The target is pantoate--beta-alanine ligase from Hyphomonas sp., an enzyme of vitamin B5 synthesis, and the sequence used here may cover just one domain. The site is a face of beta strands with an adjoining loop, and the binder is a 92-residue miniprotein.

Target sequence: RRAAGAMFAALHRASVRLSQGALPSDVRPEAEAHLLRSGFRSVDYVALVDQDTLAALPDDAPIPPGTARLLGAAWLGRTRLIDNLSVTR

Starting binder: NSRLYAVLVFPTEDEDGDPYVTIDVFPFNSGGSSSAENLIVNLDDLMEELGAETEEELKAALRQLGKDMLVAAGRADEDVSIDEFEVLIIER

A model of the two together, with the target as the first chain:
Amino acid sequence: RRAAGAMFAALHRASVRLSQGALPSDVRPEAEAHLLRSGFRSVDYVALVDQDTLAALPDDAPIPPGTARLLGAAWLGRTRLIDNLSVTR
Amino acid sequence: NSRLYAVLVFPTEDEDGDPYVTIDVFPFNSGGSSSAENLIVNLDDLMEELGAETEEELKAALRQLGKDMLVAAGRADEDVSIDEFEVLIIER
């Protein structure tokens, strides 16, 4: 379905930005806006965590070298869609 | 470590200001994406049921809840340790 593809597309675009050194504080609002433009009613979270420990990563610095995990949850009407993918820098 | 599971806990409010919480549980130990088991419940009801008095007790209860959710879905064995589950509480 196109809605499920929009969640992945938003997270994938965010992952590319993060892998290039963009700050999470810039990228997370971009991803949320992308989801809203794609027809999602609201966004629960776009979260960035360490792949190994699940610890939240700081917003105010580029992600550290290695692998992080980008997590998203948002509402398309009455359906809650969830996706996640790895980010490597 | 191929056995780490994630329990994402997101407390929030609906349009009327009523508190709810979402709990998303999935394997977190491999590359790529994975589907989550999802639970959406009233926050106050969940906290009453869990009965936790400390943050440590709360996280342990949430680990157990996450395990129960995956076991019910046939995605984890009953003998998996709750120590394989990591809890992240996502604040708005």

All structures and binding changes here are a computational model's predictions, not experimental observations. Mutations are always in the binder, and each mutant is compared with the parent sequence, the best design up to that point.

## Mutant 1: G32D

The backbone of binder loop residue G32 hydrogen-bonds to target R69. With aspartate here, the design scores level with the parent sequence, which stays in place. D32 has no lasting contact, but binder S33 now rests against target D83, perhaps offsetting the lost bond.

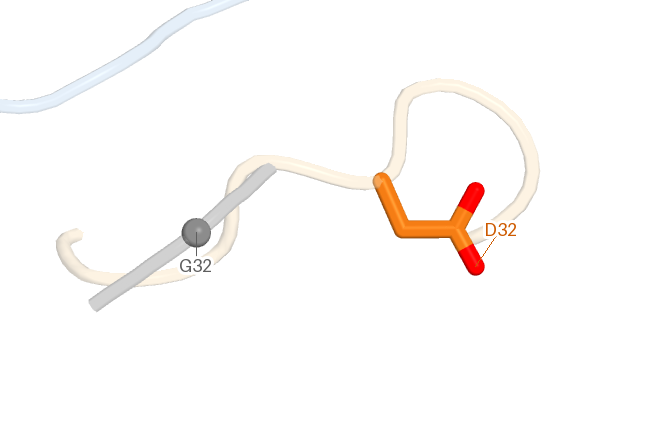
G32D with the old binder laid onto the new pose and no target residue near enough to draw; close-ups show old side chains in gray, new ones in orange and target residues in blue. Here and below, any dashes link polar atoms that lie close in one sampled model; the description keeps to bonds found in a majority of the models.

## Mutant 2: L4K/F10Q/E86K

Binder L4 has no regular partner, F10 in the first strand lies against target D44 and Y45, and E86 in the fourth meets target L54. Predicted binding is essentially unchanged, and the mutations are set aside. Q10 trades the Y45 contact for a hydrogen bond to the D44 backbone, K86 still meets L54, and K4 grazes target D52. Binder F26 also picks up target N84.

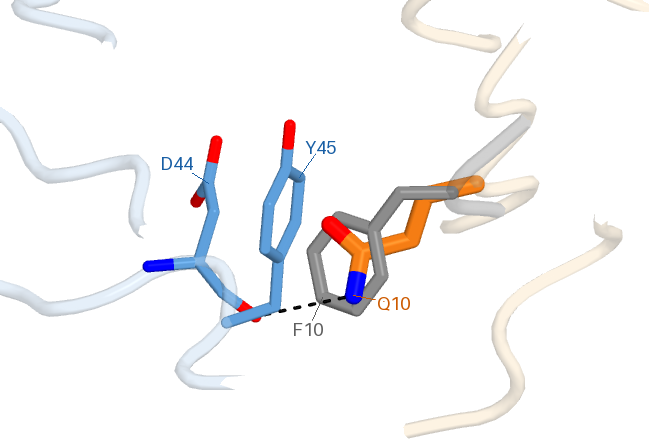
F10Q beside target D44 and Y45.

## Mutant 3: V7L/F10I/R92H

Binder V7 makes no persistent contact, F10 covers target D44 and Y45, and the terminal R92 hydrogen-bonds to the backbone of target V43 and D44. This mutant scores far below the parent sequence and is dropped. The model cannot place it reliably. Shorter side chains at 10 and 92 may fail to reach that strand, though no single mutation can be blamed.

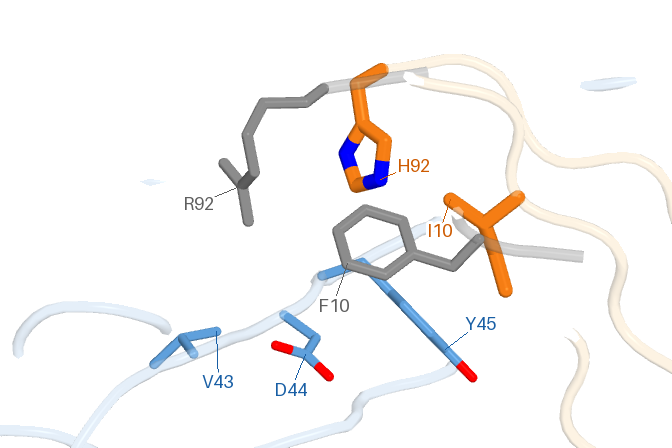
F10I and R92H with target V43, D44 and Y45.

## Mutant 4: D44E

The binder's own D44 sits in its first helix, with no consistent target contact. Glutamate brings neither a predicted gain nor a loss, so the parent sequence stands. E44 keeps the charge and likewise stays out of the interface.

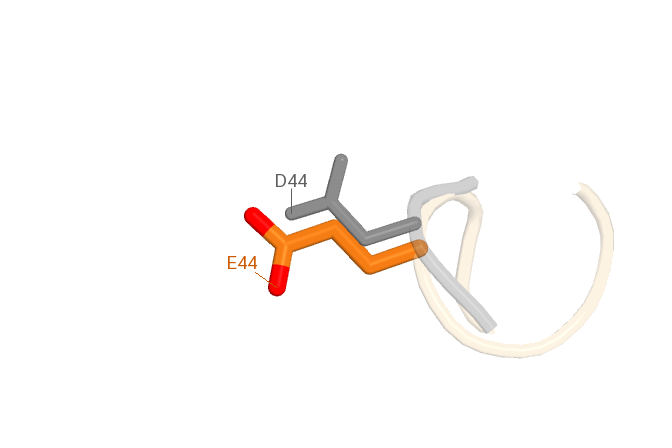
Binder D44E, with no target residue close enough to show.

## Mutant 5: T22V/E86Y/I90T

In the binder's second strand, T22 leans on target R80 and hydrogen-bonds to it. In the fourth, E86 touches target L54 and I90 touches target Y45. By the model, the mutant is less likely to bind, and it is discarded. Its placement is uncertain, but valine lacks the hydroxyl that could bond to R80, and threonine offers Y45 less nonpolar surface. Either could contribute.

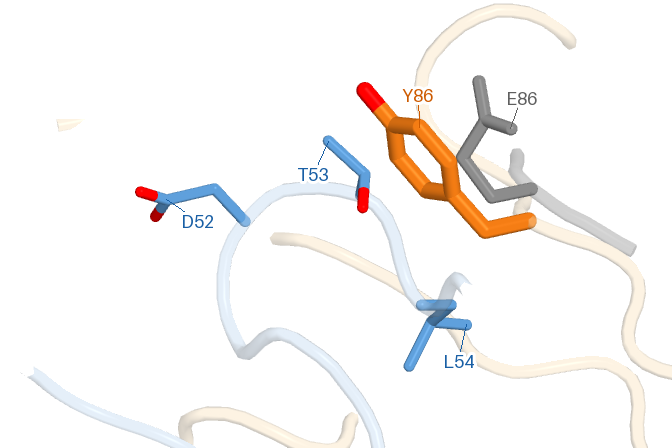
E86Y near target D52, T53 and L54.

## Mutant 6: D24H

Binder D24, in the second strand, forms a salt bridge with target R80, hydrogen-bonds to Y45 and touches I82. The histidine version is expected to be a weaker binder and is not kept. H24 bonds to target Y45 and N84 and contacts L71 and I82, but the binder shifts. The salt bridge goes, as do T22's bond to R80 and contacts from binder L8 and F10. The negative charge probably helps hold the binder in position.

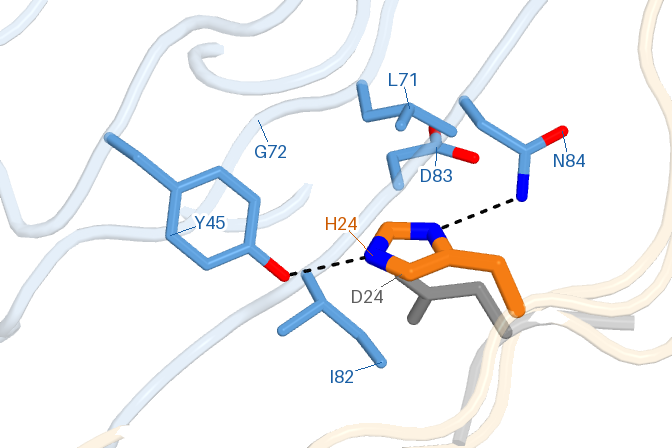
D24H among target Y45, L71, I82 and N84, with the old binder laid onto the new pose.

## Mutant 7: F10G

Glycine removes the binder ring that rests on target D44 and Y45. The predicted loss is large, no dependable complex emerges, and F10 stays. Since glutamine was tolerated in mutant 2, the need is probably for a side chain that reaches D44, aromatic or not. Glycine may also loosen the strand.

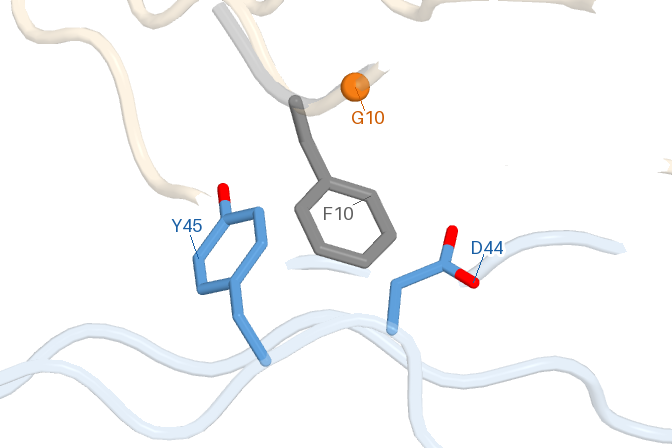
F10G next to target D44 and Y45.

## Mutant 8: D24Y

Tyrosine replaces the binder aspartate that links target Y45 and R80. It scores far below the parent sequence and is rejected, with no convincing docked structure. Like histidine, it cannot supply a negative charge for R80, and its larger ring may crowd the spot.

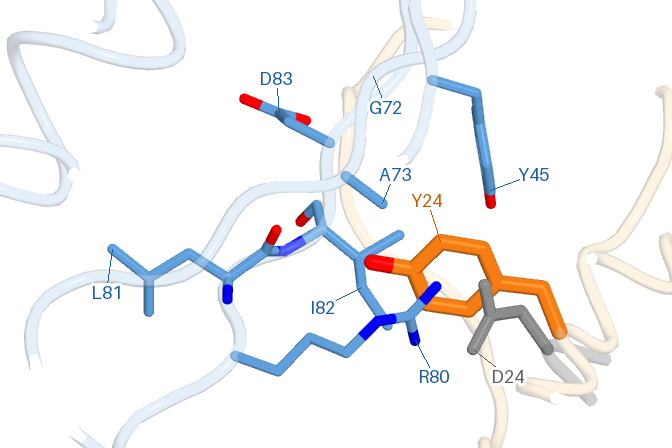
D24Y laid onto the earlier design's pose, near target Y45, A73, R80 and I82.

## Mutant 9: A6L/F10Q/S33G

Binder A6, in the first strand, reaches only target L54. F10 lies on target D44 and Y45, while loop residue S33 brushes target R69, D83 and N84. Together the mutations give a large predicted gain, and this becomes the parent sequence.

L6 spans target V49, L54 and L71, Q10 bonds to the D44 backbone, and G33 has no stable contact. Binder R3 now makes a backbone-to-backbone hydrogen bond with target D52 and lies against T53 and L54, while binder L8, D24 and F28 each give up a contact. Filling the hydrophobic patch with leucine is a plausible explanation, but the three mutations share the credit.

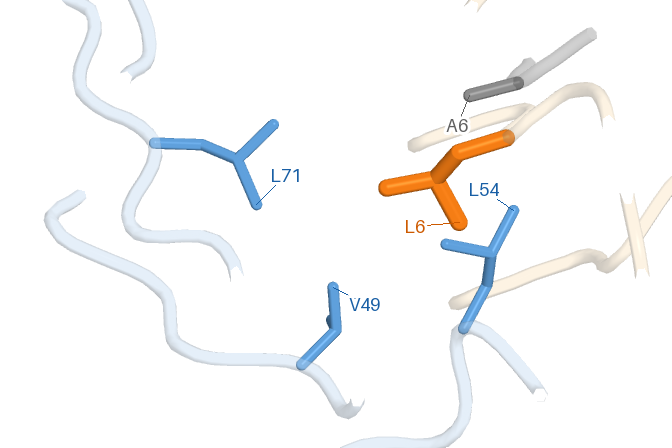
A6L with target V49, L54 and L71.

## Mutant 10: I90T

Binder I90 sits against target Y45, and this time it changes alone. The mutant is much less likely to bind, by the model, so isoleucine is retained. T90 loses Y45 and the binder shifts, gaining contacts through D24 and F26 but pulling R3 off target D52, T53 and L54. A nonpolar side chain against the tyrosine seems to steady the whole arrangement.

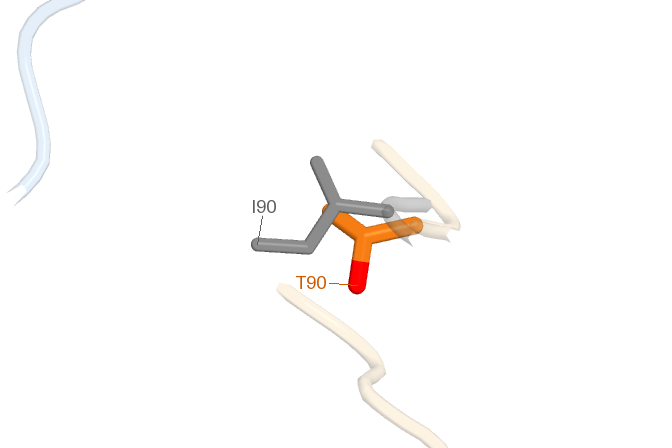
I90T with the old binder laid onto the new pose and no target residue within drawing range.

## Mutant 11: L4K

Binder L4, in the N-terminal loop, only skims target L54. Lysine scores above the parent sequence and is carried forward. K4 touches L54 just as lightly, while binder F28 gains target L71. Lysine may suit a mostly exposed position near the acidic target D52, but no salt bridge appears, and mutant 2 included the same mutation with no net benefit.

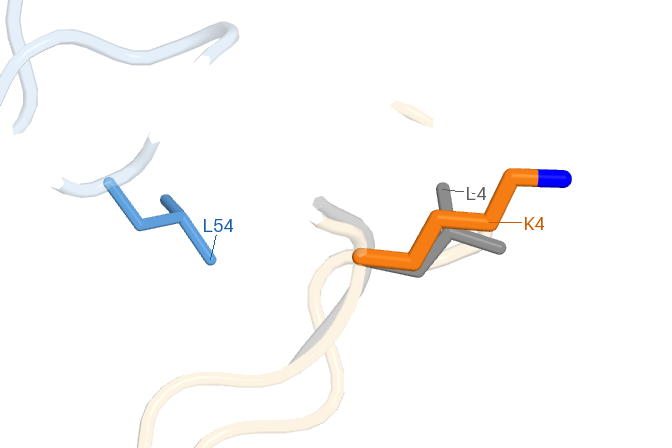
L4K beside target L54.

## Mutant 12: G31I

Binder loop residue G31 makes glancing contact with target Q51. Isoleucine brings a predicted loss and is left behind. I31 finds no partner, so the contacts explain little. The loop may need glycine's flexibility.

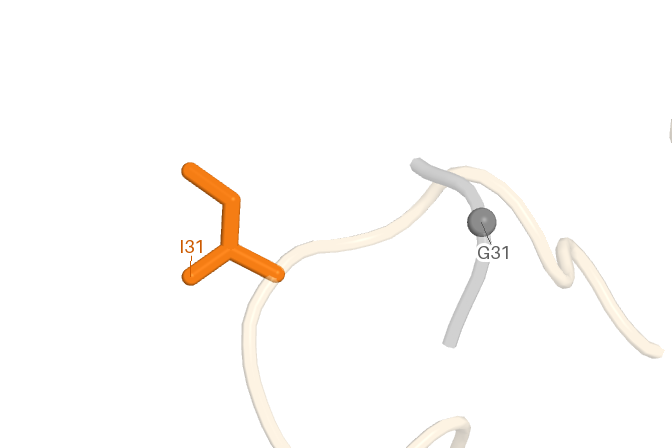
G31I with the old binder laid onto the new pose; no target residue is near enough to appear.

## Mutant 13: L8T/P27L/A76I

Binder L8, in the first strand, contacts target Y45, while P27 and A76 have no steady partners. The combination is expected to be a much weaker binder and is not adopted. T8 still touches Y45 and even hydrogen-bonds to it, and L27 and I76 stay out of contact. Elsewhere, binder R3 loses target T53, and binder S34 swaps its backbone bond to target N84 for another hydrogen bond. Lost nonpolar surface or a disturbed fold could be responsible.

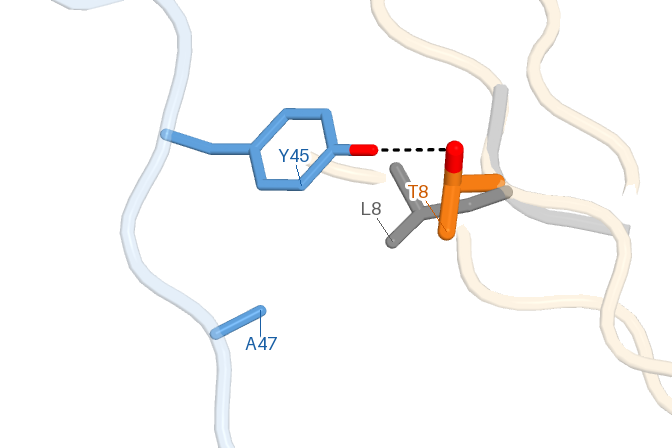
L8T with target Y45 and A47.

## Mutant 14: F28W/S34Y/I40V

Binder loop residue F28 nestles among target L54, R69, L71 and N84. The S34 backbone bonds to N84, and I40 in the third strand meets target W75. The mutant scores well below the parent sequence, a large drop that rules it out. W28 gains target Q51 and a backbone bond to R69 but leaves L71 and N84. Y34 merely brushes target I82, and V40 falls short of W75. These losses apparently outweigh the gains, which include a salt bridge from binder E15 to target R41.

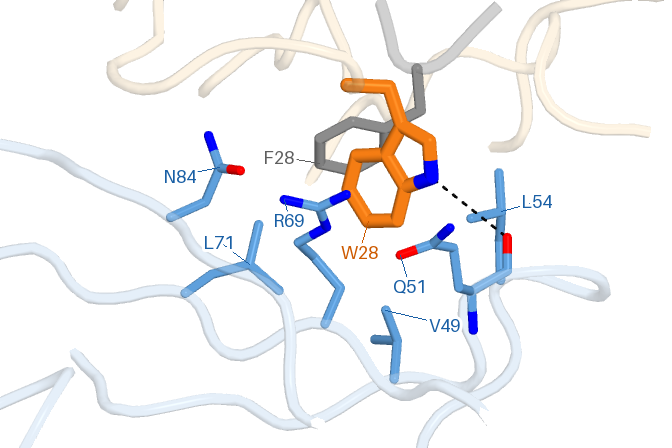
F28W among target Q51, L54, R69, L71 and N84.

## Mutant 15: F26A/A36Y/I40Y

Binder F26, in the second strand, covers target L71, I82 and N84. A36 also touches I82, and I40 meets target W75. A large predicted loss follows, leaving the parent sequence in place. A26 retains only I82, neither tyrosine holds a contact, and the binder shifts, freeing R3 from the target loop. Removing one ring and adding two elsewhere probably spoils the fit.

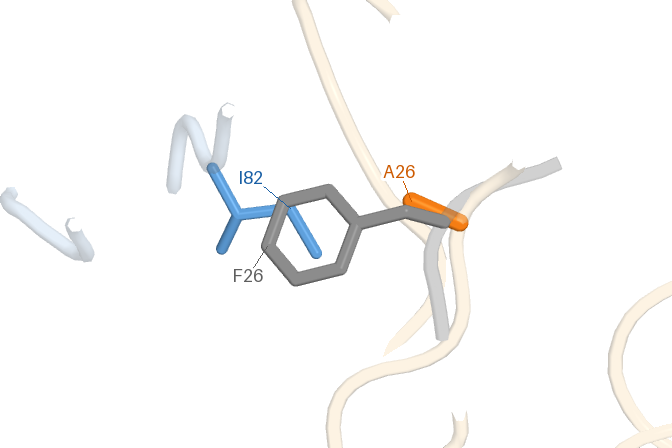
F26A near target I82, with the old binder laid onto the new pose.

## Mutant 16: T22W

Binder T22 lies against target R80 and hydrogen-bonds to it. With tryptophan, the model makes binding far less likely, so threonine stays. W22 touches target R80 and W75 but lacks the hydrogen bond, and binder N38 and I40 come away from target I82 and W75 respectively. The bulky ring seems to displace its neighbors.

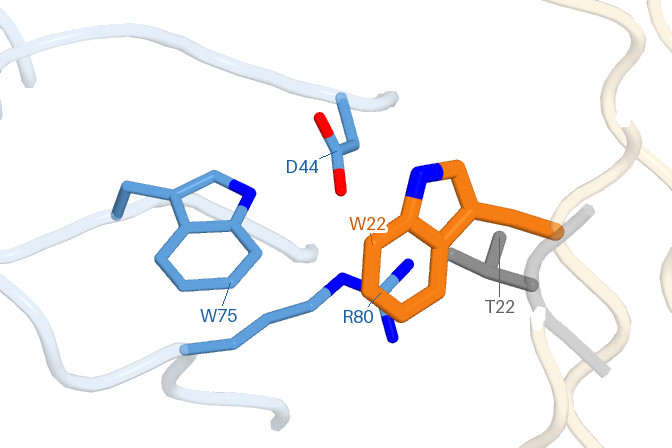
T22W with target D44, W75 and R80.

## Mutant 17: S2D/L6Y/D24V

Binder S2 hydrogen-bonds to target D52, L6 fills the target's V49, L54 and L71 patch, and D24 engages target Y45 and R80. The result scores far below the parent sequence and is abandoned. With no trustworthy complex, the causes are guesses: D2 could repel D52, Y6 may be too large, and V24 cannot form the salt bridge.

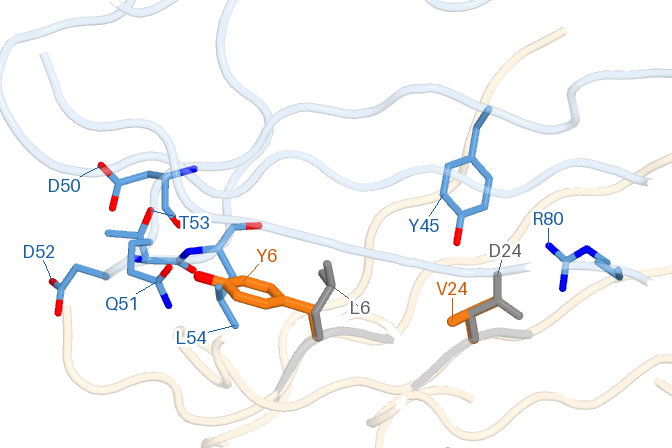
L6Y and D24V laid onto the earlier design's pose, with target Y45, D52, L54 and R80.

## Mutant 18: P27L

Binder P27, in the second strand, has no lasting target contact. Leucine alone is expected to make a weaker binder, so proline remains. L27 contacts nothing either, but binder F28 loses target N84, and R3 and S34 change as in mutant 13. A new bond from the binder's G32 backbone to target R69 does not compensate. Proline may set the shape of the loop that follows.

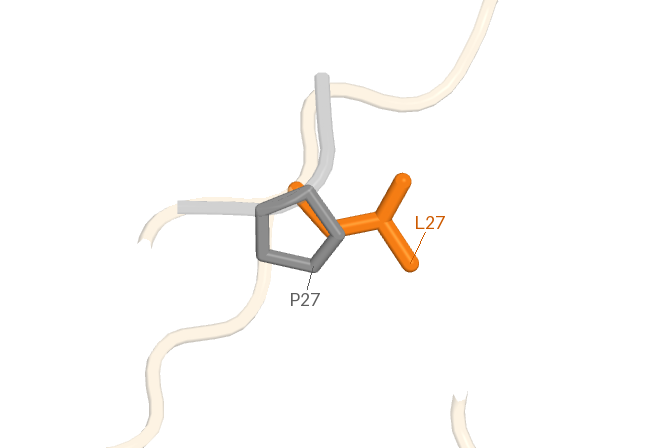
P27L, with no target residue close enough to draw.

## Mutant 19: R63K

Binder R63 lies in the second helix without a regular target partner. Predicted binding holds steady with lysine, and the parent sequence is kept. K63 preserves the charge and also stays clear of the target.

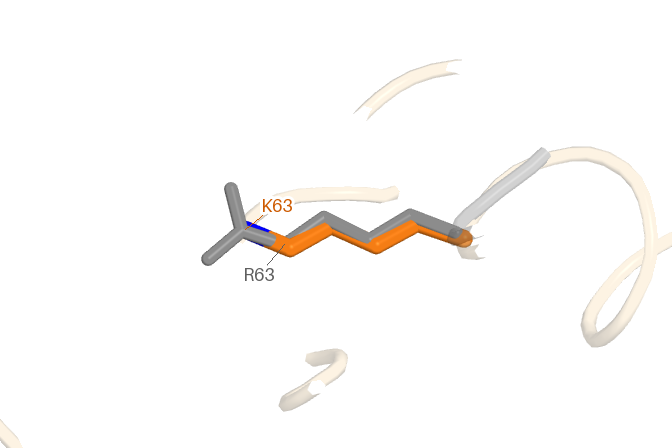
R63K, with no target residue in drawing range.

## What this target wants

The best design is mutant 11, carrying L4K/A6L/F10Q/S33G. It scores far above the starting binder, and the model is confident about its interface.

Final binder: NSRKYLVLVQPTEDEDGDPYVTIDVFPFNSGGGSSAENLIVNLDDLMEELGAETEEELKAALRQLGKDMLVAAGRADEDVSIDEFEVLIIER

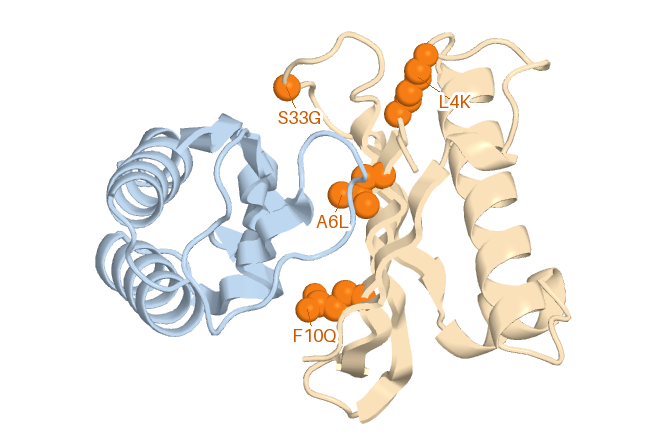
The final complex, with the target in pale blue, the binder in pale orange and side chains that differ from the start as orange spheres.

The predictions favor nonpolar side chains of well-matched size across the target's strands. Binder L6 covers target V49, L54 and L71, with F26 and F28 extending the coverage to I82, N84 and R69. Binder L8 and I90 meet target Y45, and I40 meets W75. Of these, only I90 was tested alone.

They also favor specific polar partners: an aspartate at binder position 24 for target R80 and Y45, a small hydroxyl-bearing residue at 22 for R80, and a side chain at 10, such as glutamine, that reaches target D44. At the N-terminus, binder S2 and R3 hold target D52, and lysine is preferred to leucine at 4 in this background.

The changes to avoid, by the model, are bulky rings at 22 or 24, loss of the charge at 24, glycine at 10 and threonine at 90. Binder P27 and G31 are best left alone too, probably because they shape the loop that presents F28 and S34 to the target.